The target is a putative nickel-responsive regulator from an unclassified member of Candidatus Bathyarchaeota, and the sequence used here may cover just one domain. The binding site is a largely nonpolar face of beta strands, edged by loops.

Target sequence: MKGKGVVRFSVSTNPNLLEDFDQAIRRLGYDRSKAIQAAMRNYLGELKLSEGVGLVAGALVVLYNHGTVGLEGKLTDIQHEFQHLITSTLHVHLTEDVCLEIIAVRGQVKETRELAQKIMVQRGVMQLKLALVHP

The starting design is a helical minibinder of 82 residues: NDYEEQFEDFKNEIEELIEEIGDNDEEQVNQLKVVLKVLDEVFDIFEDFEDFDDDDDYDLDDVMDDIVDFFQRQVEEILEQR

Modelled complex:
């Protein structure tokens, strides 16, 4: 490619998938081209993180309902299991029911992803955002 | 909103530190950029919560104070690792 504006390509897909996709992005005001480009950038970002080997640093930002029975105990147990990755934590109450926890990490990318996955699947965890960089 | 001003003031402080350090310590700059990334994710969560602030407005300002204090300590540790 000569580095000019755009290239065009075509894709075959399951019709139901495309309909669901088009309906979802229409609510956001996005056209198909913008939405697909955003999805491609996100996928490349995930591949780069999954292909990363070695040391990363950053944080997990966890939003959860602390009223969920047993959740805080499970989160504590998980963090003890991954204690070697965790440099510090901050726990704050946003409302009576909702907590934000920031877990600062430094360690191997695979273990950091495992920590995030174990937290994300717990009942009562509302969001988990991962902010990592290669040092 | 006071927490929004605290957030922006702290981010500006970190950005000024990054500019001051520049090429002199790439590791410190990268670590400070991680702090900025985390602050952006936290702010996104706070914006989502403003729609549910029935009587929690005072808590968000106090929560932001705690978050800024936490990251102030992280920034100090980053600068002292040399």
């Amino acid at each position: 490619m000569k580095g000019k504006g755009v290239v065009r390509f075509s894709v075959s897909t399951n019709p139901n998938l495309l309909e669901d996709f088009d309906q979802a992005i229409r609510r956001l005001g996005y056209d198909r081209s913008k939405a697909i480009q955003a999805a491609m950038r996100n996928y490349l970002g995930e591949l780069k993180l999954s292909e990363g080997v070695g040391l990363v640093a950053g944080a997990l930002v966890v939003l959860y309902n602390h009223g969920t029975v047993g959740l805080e105990g499970k989160l504590t147990d998980i963090q003890h299991e991954f204690q070697h990755l965790i440099t510090s934590t901050l726990h704050v109450h946003l409302t009576e029911d909702v907590c934000l926890e920031i877990i600062a990490v430094r360690g191997q990318v695979k273990e950091t992803r495992e920590l995030a996955q174990k937290i994300m699947v717990q009942r009562g965890v509302m969001q988990l955002k991962l902010a990592l960089v290669h040092p | 909103n006071d927490y929004e001003e605290q957030f922006e003031d702290f981010k500006n402080e970190i950005e000024e530190l990054i500019e001051e350090i520049g090429d002199n310590d790439e590791e410190q700059v990268n670590q400070l950029k991680v702090v900025l990334k985390v602050l952006d994710e936290v702010f996104d969560i706070f914006e989502d919560f403003e729609d549910f602030d029935d009587d929690d407005d005072y808590d968000l300002d106090d929560v932001m104070d705690d978050i800024v204090d936490f990251f102030q300590r992280q920034v100090e540790e980053i600068l002292e690792q040399r």

Every structure and outcome here comes from a structural model, so the effects are plausible predictions that no experiment has checked. Each step alters the baseline, the best design so far. Changes are always in the binder, and target residues are identified as such.

Problem: D66, on helix 3, only grazes the target's L90 and V92. What happens when D66N removes its charge?

Solution: The ranking is about the same, and the baseline stays. N66 still brushes the target's L90. The position is probably too peripheral for this swap to matter.

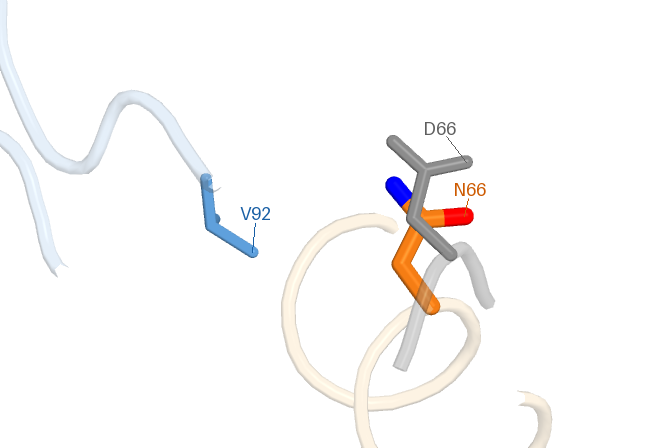
D66N near the target's V92, with the old side chain in gray, the new one in orange and target residues in blue. Here and below, any dashes link polar atoms that lie close in one sampled model; the text follows the consensus of the predictions, so the two can differ.

Problem: On helix 2, K37 rests against the target's V133, while Q31 grazes its R106 and V42 its V61, L100 and I102. How does Q31A/K37E/V42A fare?

Solution: The calculation disfavors it and cannot place the binder reliably. Two shortened side chains and a charge reversal arrive together, so the cause is unresolved.

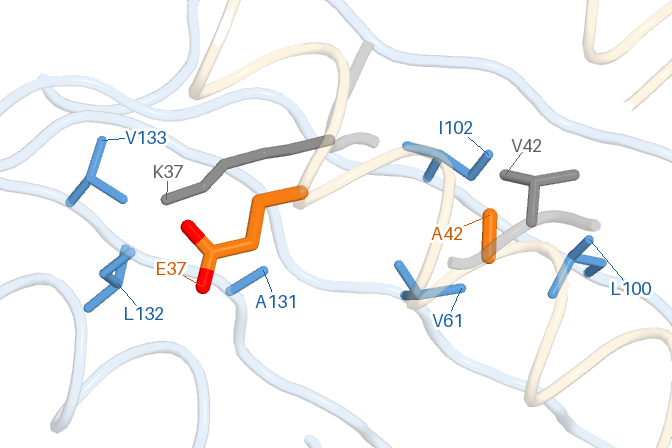
V42A and K37E with the target's V61, L100, I102 and A131 to V133.

Problem: V34 sits against the target's G58 and V133, E41 forms a salt bridge with its K129, and F70, on helix 3, covers its S88, T89 and L90. What does V34L/E41Q/F70M do?

Solution: It underperforms in silico, with no trustworthy binding arrangement. A bulkier residue at 34, a neutralized charge or a lost aromatic ring could each contribute.

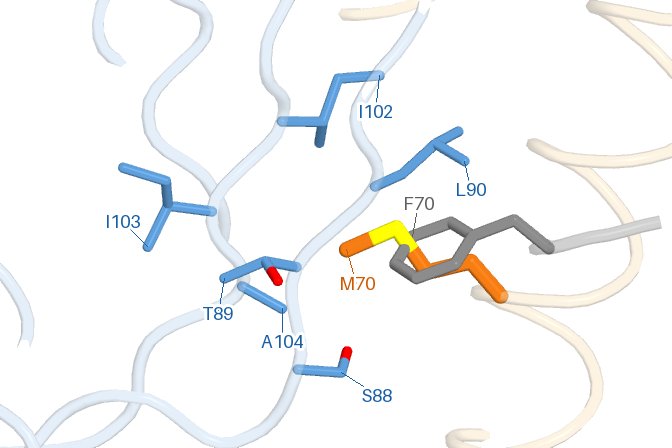
F70M with the target's S88 to L90 and I102 to A104.

Problem: F49, on helix 2, nestles among the target's L63, L94, T95 and V98. Loop residue D56 meets the target's T95, and E80 has no lasting contact. What comes of F49Y/D56S/E80A?

Solution: The ranking hardly moves, so the baseline stands. Y49 lies against the target's L63 and M126, S56 skims its L94 and T95, and A80 stays clear. New contacts, including one from the binder's Y58 to the target's E96, may offset those lost.

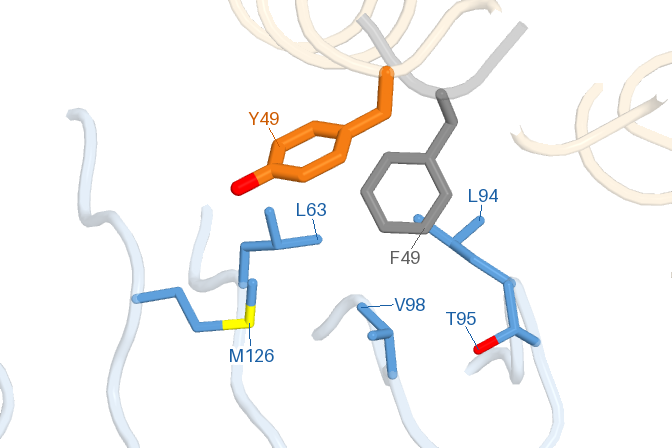
F49Y with the target's L63, L94, T95, V98 and M126.

Problem: N30, on helix 2, grazes the target's V133, while F49 and F70 occupy their separate patches around its L63 and L90. How does N30D/F49L/F70Y compare?

Solution: It ranks about level and is not adopted. D30 brushes the target's P135, and L49 only just reaches its L63 and L94. Y70 stays against the target's L90 and hydrogen bonds to its S88, suggesting that this spot accepts a ring with a hydroxyl.

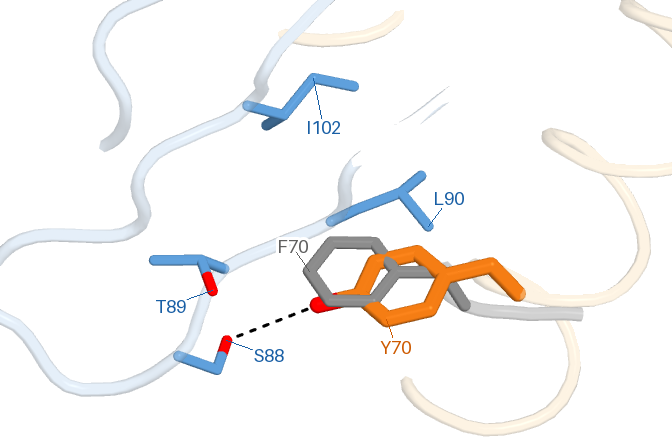
F70Y with the target's S88, T89, L90 and I102.

Problem: V34, F49 and F70 meet three parts of the target, around G58, L63 and L90 respectively. What is the effect of V34L/F49M/F70L?

Solution: These changes are expected to hurt, and the model finds no dependable placement. All three side chains remain hydrophobic, which suggests that shape matters as well as greasiness.

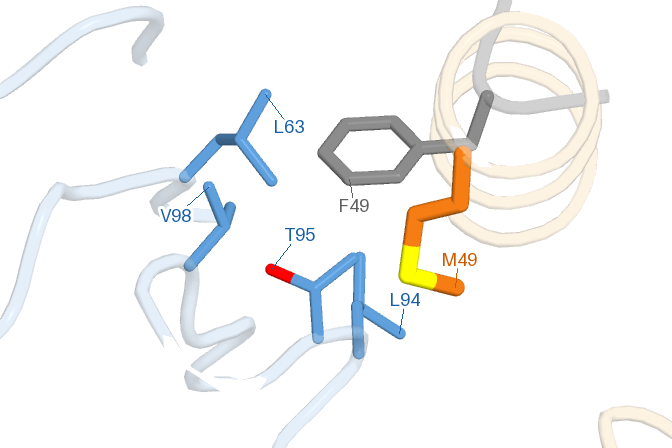
F49M, overlaid on the earlier design's pose, with the target's L63, L94, T95 and V98.

Problem: F46, on helix 2, leans on the target's L94. What follows from F46D alone?

Solution: The design ranks lower, and its position on the target becomes uncertain. A carboxylate beside leucine probably gives up water without gaining a polar partner. Aspartate is also a poor helix former.

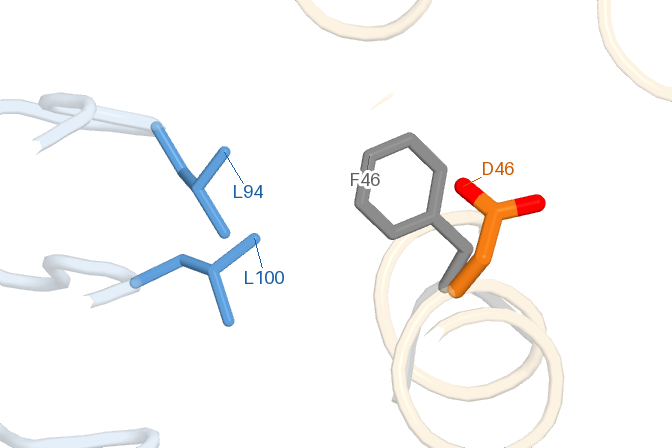
F46D with the target's L94 and L100.

Problem: F49 fills the patch by the target's L63. On helix 3, I67 meets the target's L90 and F71 its I102. How does F49E/I67Q/F71Y perform?

Solution: It is predicted to weaken binding, and no convincing complex emerges. Each change adds polarity against nonpolar target residues, a likely cost that cannot be divided among them.

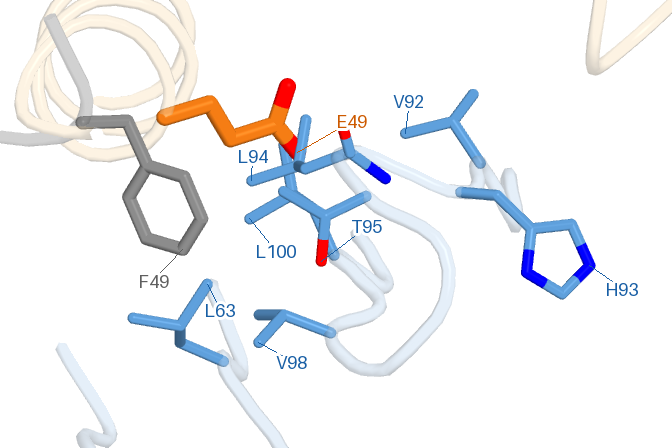
F49E, overlaid on the earlier design's pose, with the target's L63, V92 to T95, V98 and L100.

Problem: E41, in the middle of helix 2, lies along the target's K129 and pairs with its charge. What does the reversal E41K do?

Solution: It ranks far higher and becomes the baseline. The binder shifts, and K41 settles against the target's A131, L132 and V133. Binder V34 now reaches the target's P135, and F49 its V61. The salt bridge appears dispensable, and lysine's hydrocarbon stem may suit this greasy strand better than glutamate does.

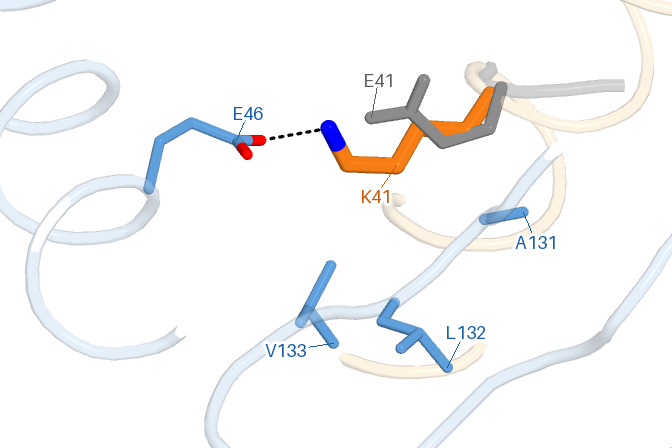
E41K, with the old binder overlaid on the new pose, near the target's E46, A131, L132 and V133.

Problem: In this pose, V38 on helix 2 meets the target's G58 and V133, F49 its V61, L63 and L100, and F70 its S88 to L90, I102 and A104. What about V38I/F49N/F70V?

Solution: The calculation strongly disfavors the set. The binder moves again, putting I38 against the target's A59, I102 and A131. N49 merely skims the target's L63 and Q127, and V70 keeps only its L90. Losing two broad rings plausibly outweighs anything gained at 38.

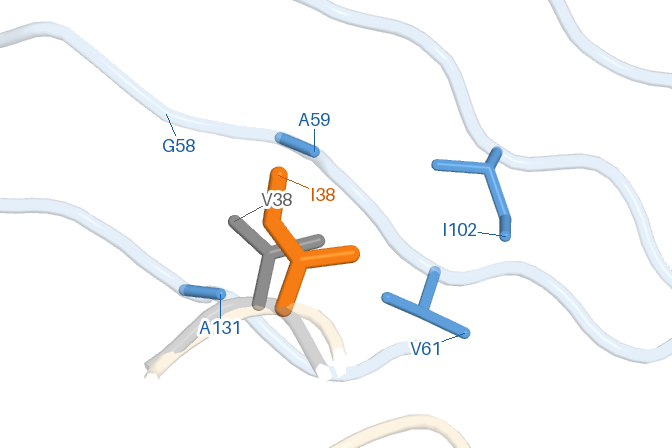
V38I, with the old binder overlaid on the new pose, near the target's G58, A59, V61, I102 and A131.

Problem: K41 lies along the target's A131 to V133. Neither F10, on helix 1, nor F46 now has a persistent target contact. How does F10L/K41I/F46L fare?

Solution: It outperforms the baseline in silico and replaces it. After another shift, I41 meets the target's V61 and K129, L46 reaches its L94, and L10 stays out of contact. Binder Q31 gains a hydrogen bond to the target's R106. Better nonpolar packing by helix 2 is a reasonable explanation, though no single change can claim it.

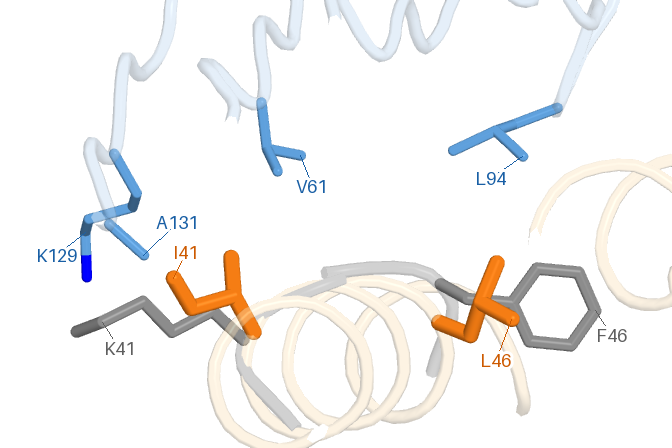
K41I and F46L, with the old binder overlaid on the new pose, near the target's V61, L94, K129 and A131.

Problem: E27, on helix 2, forms a salt bridge with the target's R106 and touches its P135. F49 is back among the target's L63, L94, T95 and V98, and V63, on helix 3, meets its V92. What does E27D/F49Y/V63L bring?

Solution: The variant ranks lower. D27 keeps the salt bridge but loses the target's P135, Y49 loses its L94, and L63 in the binder still meets the target's V92. These modest differences do not clearly explain the drop.

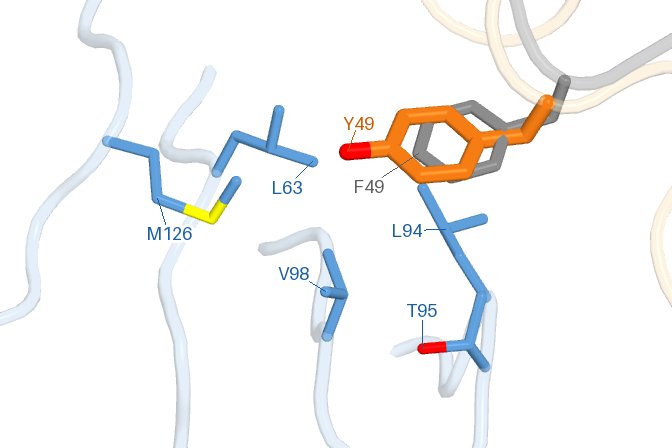
F49Y, with the old binder overlaid on the new pose, near the target's L63, L94, T95, V98 and M126.

Problem: D2, on helix 1, has no regular target contact, E27 pairs with the target's R106, and K37 grazes its A131. What is the result of D2T/E27G/K37Q?

Solution: The set is expected to help, and it is carried forward. T2 stays clear, Q37 still grazes the target's A131, and G27 gives up the salt bridge, just brushing its P135. Binder Q31 gains contact with the target's A57. Glycine may let this end of the helix settle, but the contacts leave the gain largely unexplained.

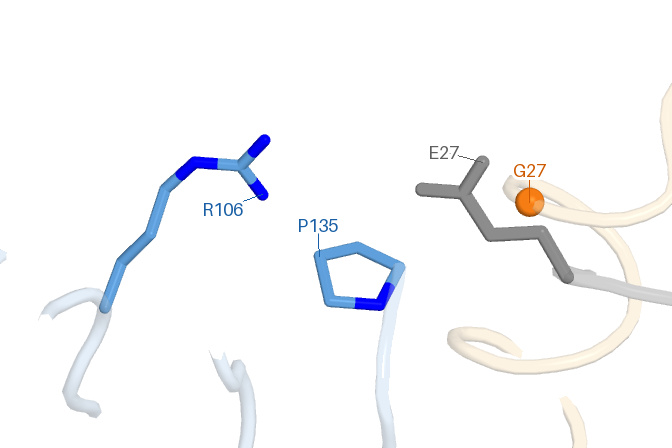
E27G with the target's R106 and P135.

Problem: Y58, in a loop, rests on the target's T95 and E96 and hydrogen bonds to the latter's backbone. D66 grazes the target's L90 and V92, and F70 covers its S88 to L90 and I102. How does Y58F/D66E/F70L do?

Solution: It is predicted to weaken binding substantially. F58 meets the target's L94 and T95 without the hydrogen bond, while E66 and L70 only skim its V92. Binder Q31 loses its contacts too. Vacating F70's patch may unsettle the wider interface.

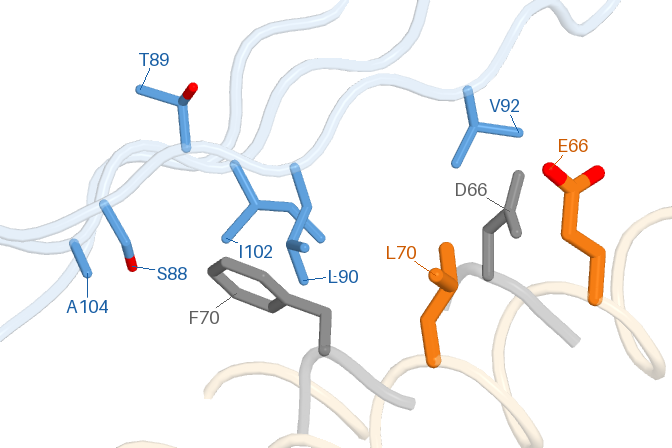
F70L and D66E with the target's S88 to L90, V92, I102 and A104.

Problem: Q37 grazes the target's A131, D48 on helix 2 makes no lasting contact, and F70 spans the patch around the target's L90. What happens with Q37N/D48T/F70L?

Solution: It ranks far lower. N37 and T48 behave much like their predecessors, but L70 again abandons the patch and only brushes the target's V92. Binder Q31 loses its bond to the target's R106. The same pattern with different companions points toward F70L, without isolating it.

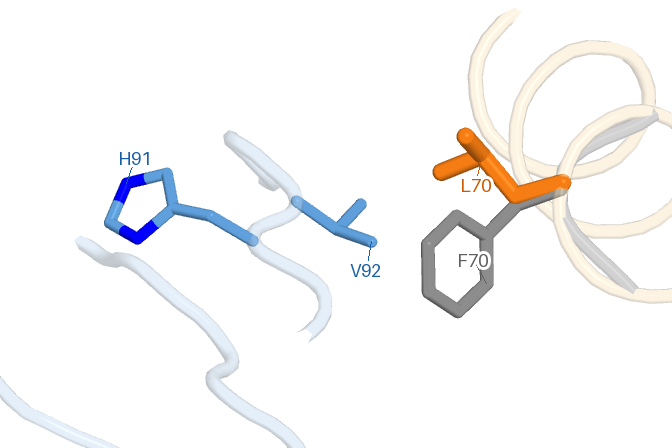
F70L, with the old binder overlaid on the new pose, near the target's H91 and V92.

Problem: N30 touches the target's V133 and hydrogen bonds to its H134 backbone. V34 fits against the target's G58 and A131 to V133, and F70 covers its L90 patch. What does N30R/V34I/F70I do?

Solution: The design underperforms badly in silico. The binder shifts, leaving R30 on the target's P135, I34 on its A57, G58 and V133, and I70 on L90 alone. Isoleucine probably cannot cover the ring's area at 70, and extra bulk at 34 may add to the cost.

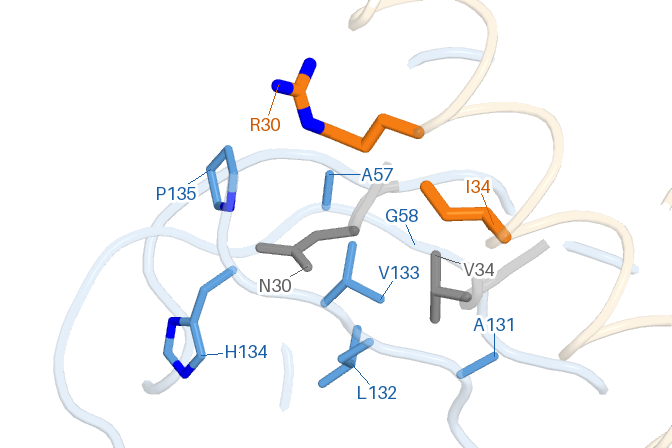
V34I and N30R with the target's A57, G58 and A131 to P135.

Problem: Q31 touches the target's A57 and P135 and hydrogen bonds to its R106. F49 sits in its usual patch, and Q74, on helix 3, hydrogen bonds to the target's S88. How does Q31E/F49Y/Q74E compare?

Solution: The calculation shows no real preference, so the baseline stays. E31 keeps its neighbors and forms a salt bridge with the target's R106, Y49 retains phenylalanine's contacts, and E74 keeps the bond to the target's S88. Near-equivalent interactions likely explain the tie.

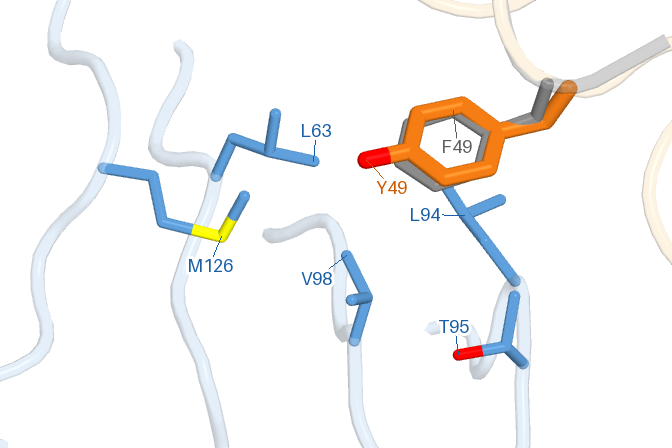
F49Y, with the old binder overlaid on the new pose, near the target's L63, L94, T95, V98 and M126.

Problem: N30 bonds to the target's H134 backbone, I41 lies against its V61 and K129, and D48 is out of contact. What comes of N30M/I41V/D48Y?

Solution: These changes are expected to hurt considerably. M30 keeps the target's V133 but loses the hydrogen bond, V41 keeps the same partners with one carbon fewer, and Y48 stays clear. Binder Q31 loses the target's A57 and R106. Looser packing and lost polar anchors may add up, though the size of the drop is hard to explain.

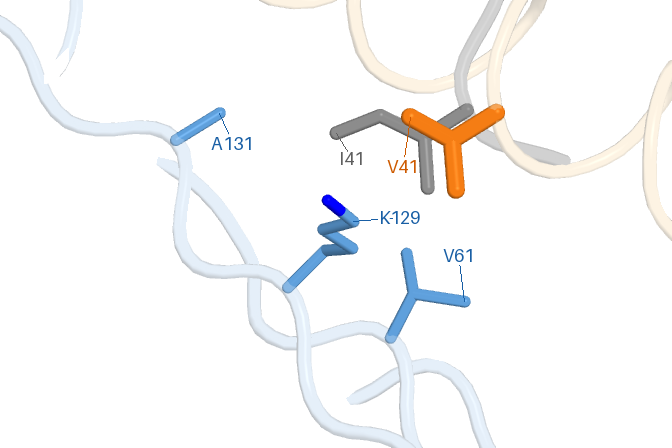
I41V with the target's V61, K129 and A131.

Problem: N30 holds the target's V133 and H134, F52 on helix 2 has no stable contact, and Y58 meets the target's T95 and E96. What is the effect of N30R/F52E/Y58E?

Solution: The ranking is essentially unchanged, and the baseline is kept. R30 stays on the target's V133 and hydrogen bonds to the backbone of its H134 and P135. Neither glutamate makes a lasting contact. Y58's interactions thus look dispensable, unless R30 compensates for them.

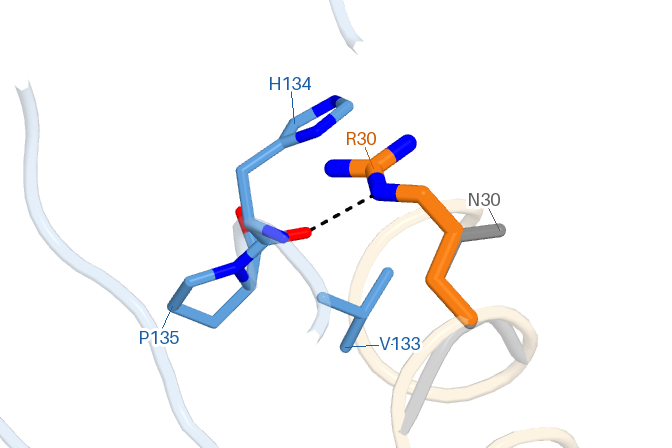
N30R, with the old binder overlaid on the new pose, near the target's V133, H134 and P135.

The best design carries D2T/F10L/E27G/K37Q/E41I/F46L, with position 41 reached by way of lysine. It ranks far above the start, and its interface is predicted with confidence.

Final sequence: NTYEEQFEDLKNEIEELIEEIGDNDEGQVNQLKVVLQVLDIVFDILEDFEDFDDDDDYDLDDVMDDIVDFFQRQVEEILEQR

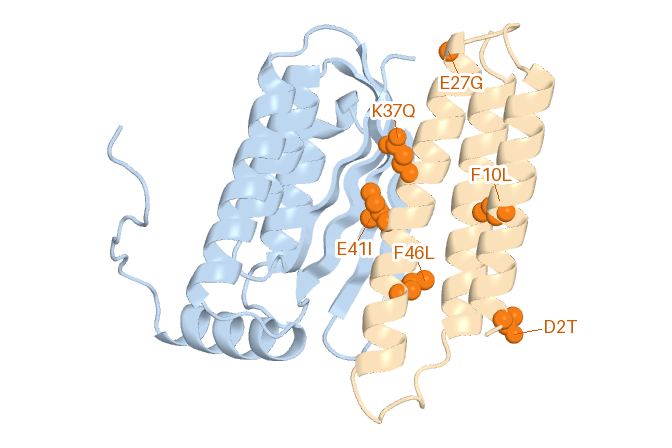
The whole final complex, with the target in pale blue, the binder in pale orange and side chains that differ from the start as orange spheres.

For this target, the predictions favor two helices presenting closely fitted nonpolar side chains to the strands. On helix 2, V34 and V38 meet the target around G58 and A59, and I41, V42, I45, L46 and F49 continue the stripe across its V61, L63 and L94. On helix 3, V63, I67, F70 and F71 cover the target's V92, L90 and I102.

The calculations prefer lysine to glutamate at 41, and the best design has isoleucine there. Position 46 suits a hydrophobic residue, and aspartate is disfavored. Position 70 appears to need an aromatic ring, since every set that removes it ranks lower, while tyrosine is tolerated. Position 49 seems more forgiving, accepting tyrosine or leucine in some combinations.

At the rim, the predictions favor hydrogen-bonding side chains at 30, 31 and 74, facing the target's H134 backbone, R106 and S88. Salt bridges appear optional. The things to avoid, judging mostly from combined changes, are charged or amide groups in the nonpolar patches, non-aromatic residues at 70, and possibly extra bulk at 34 or less at 41.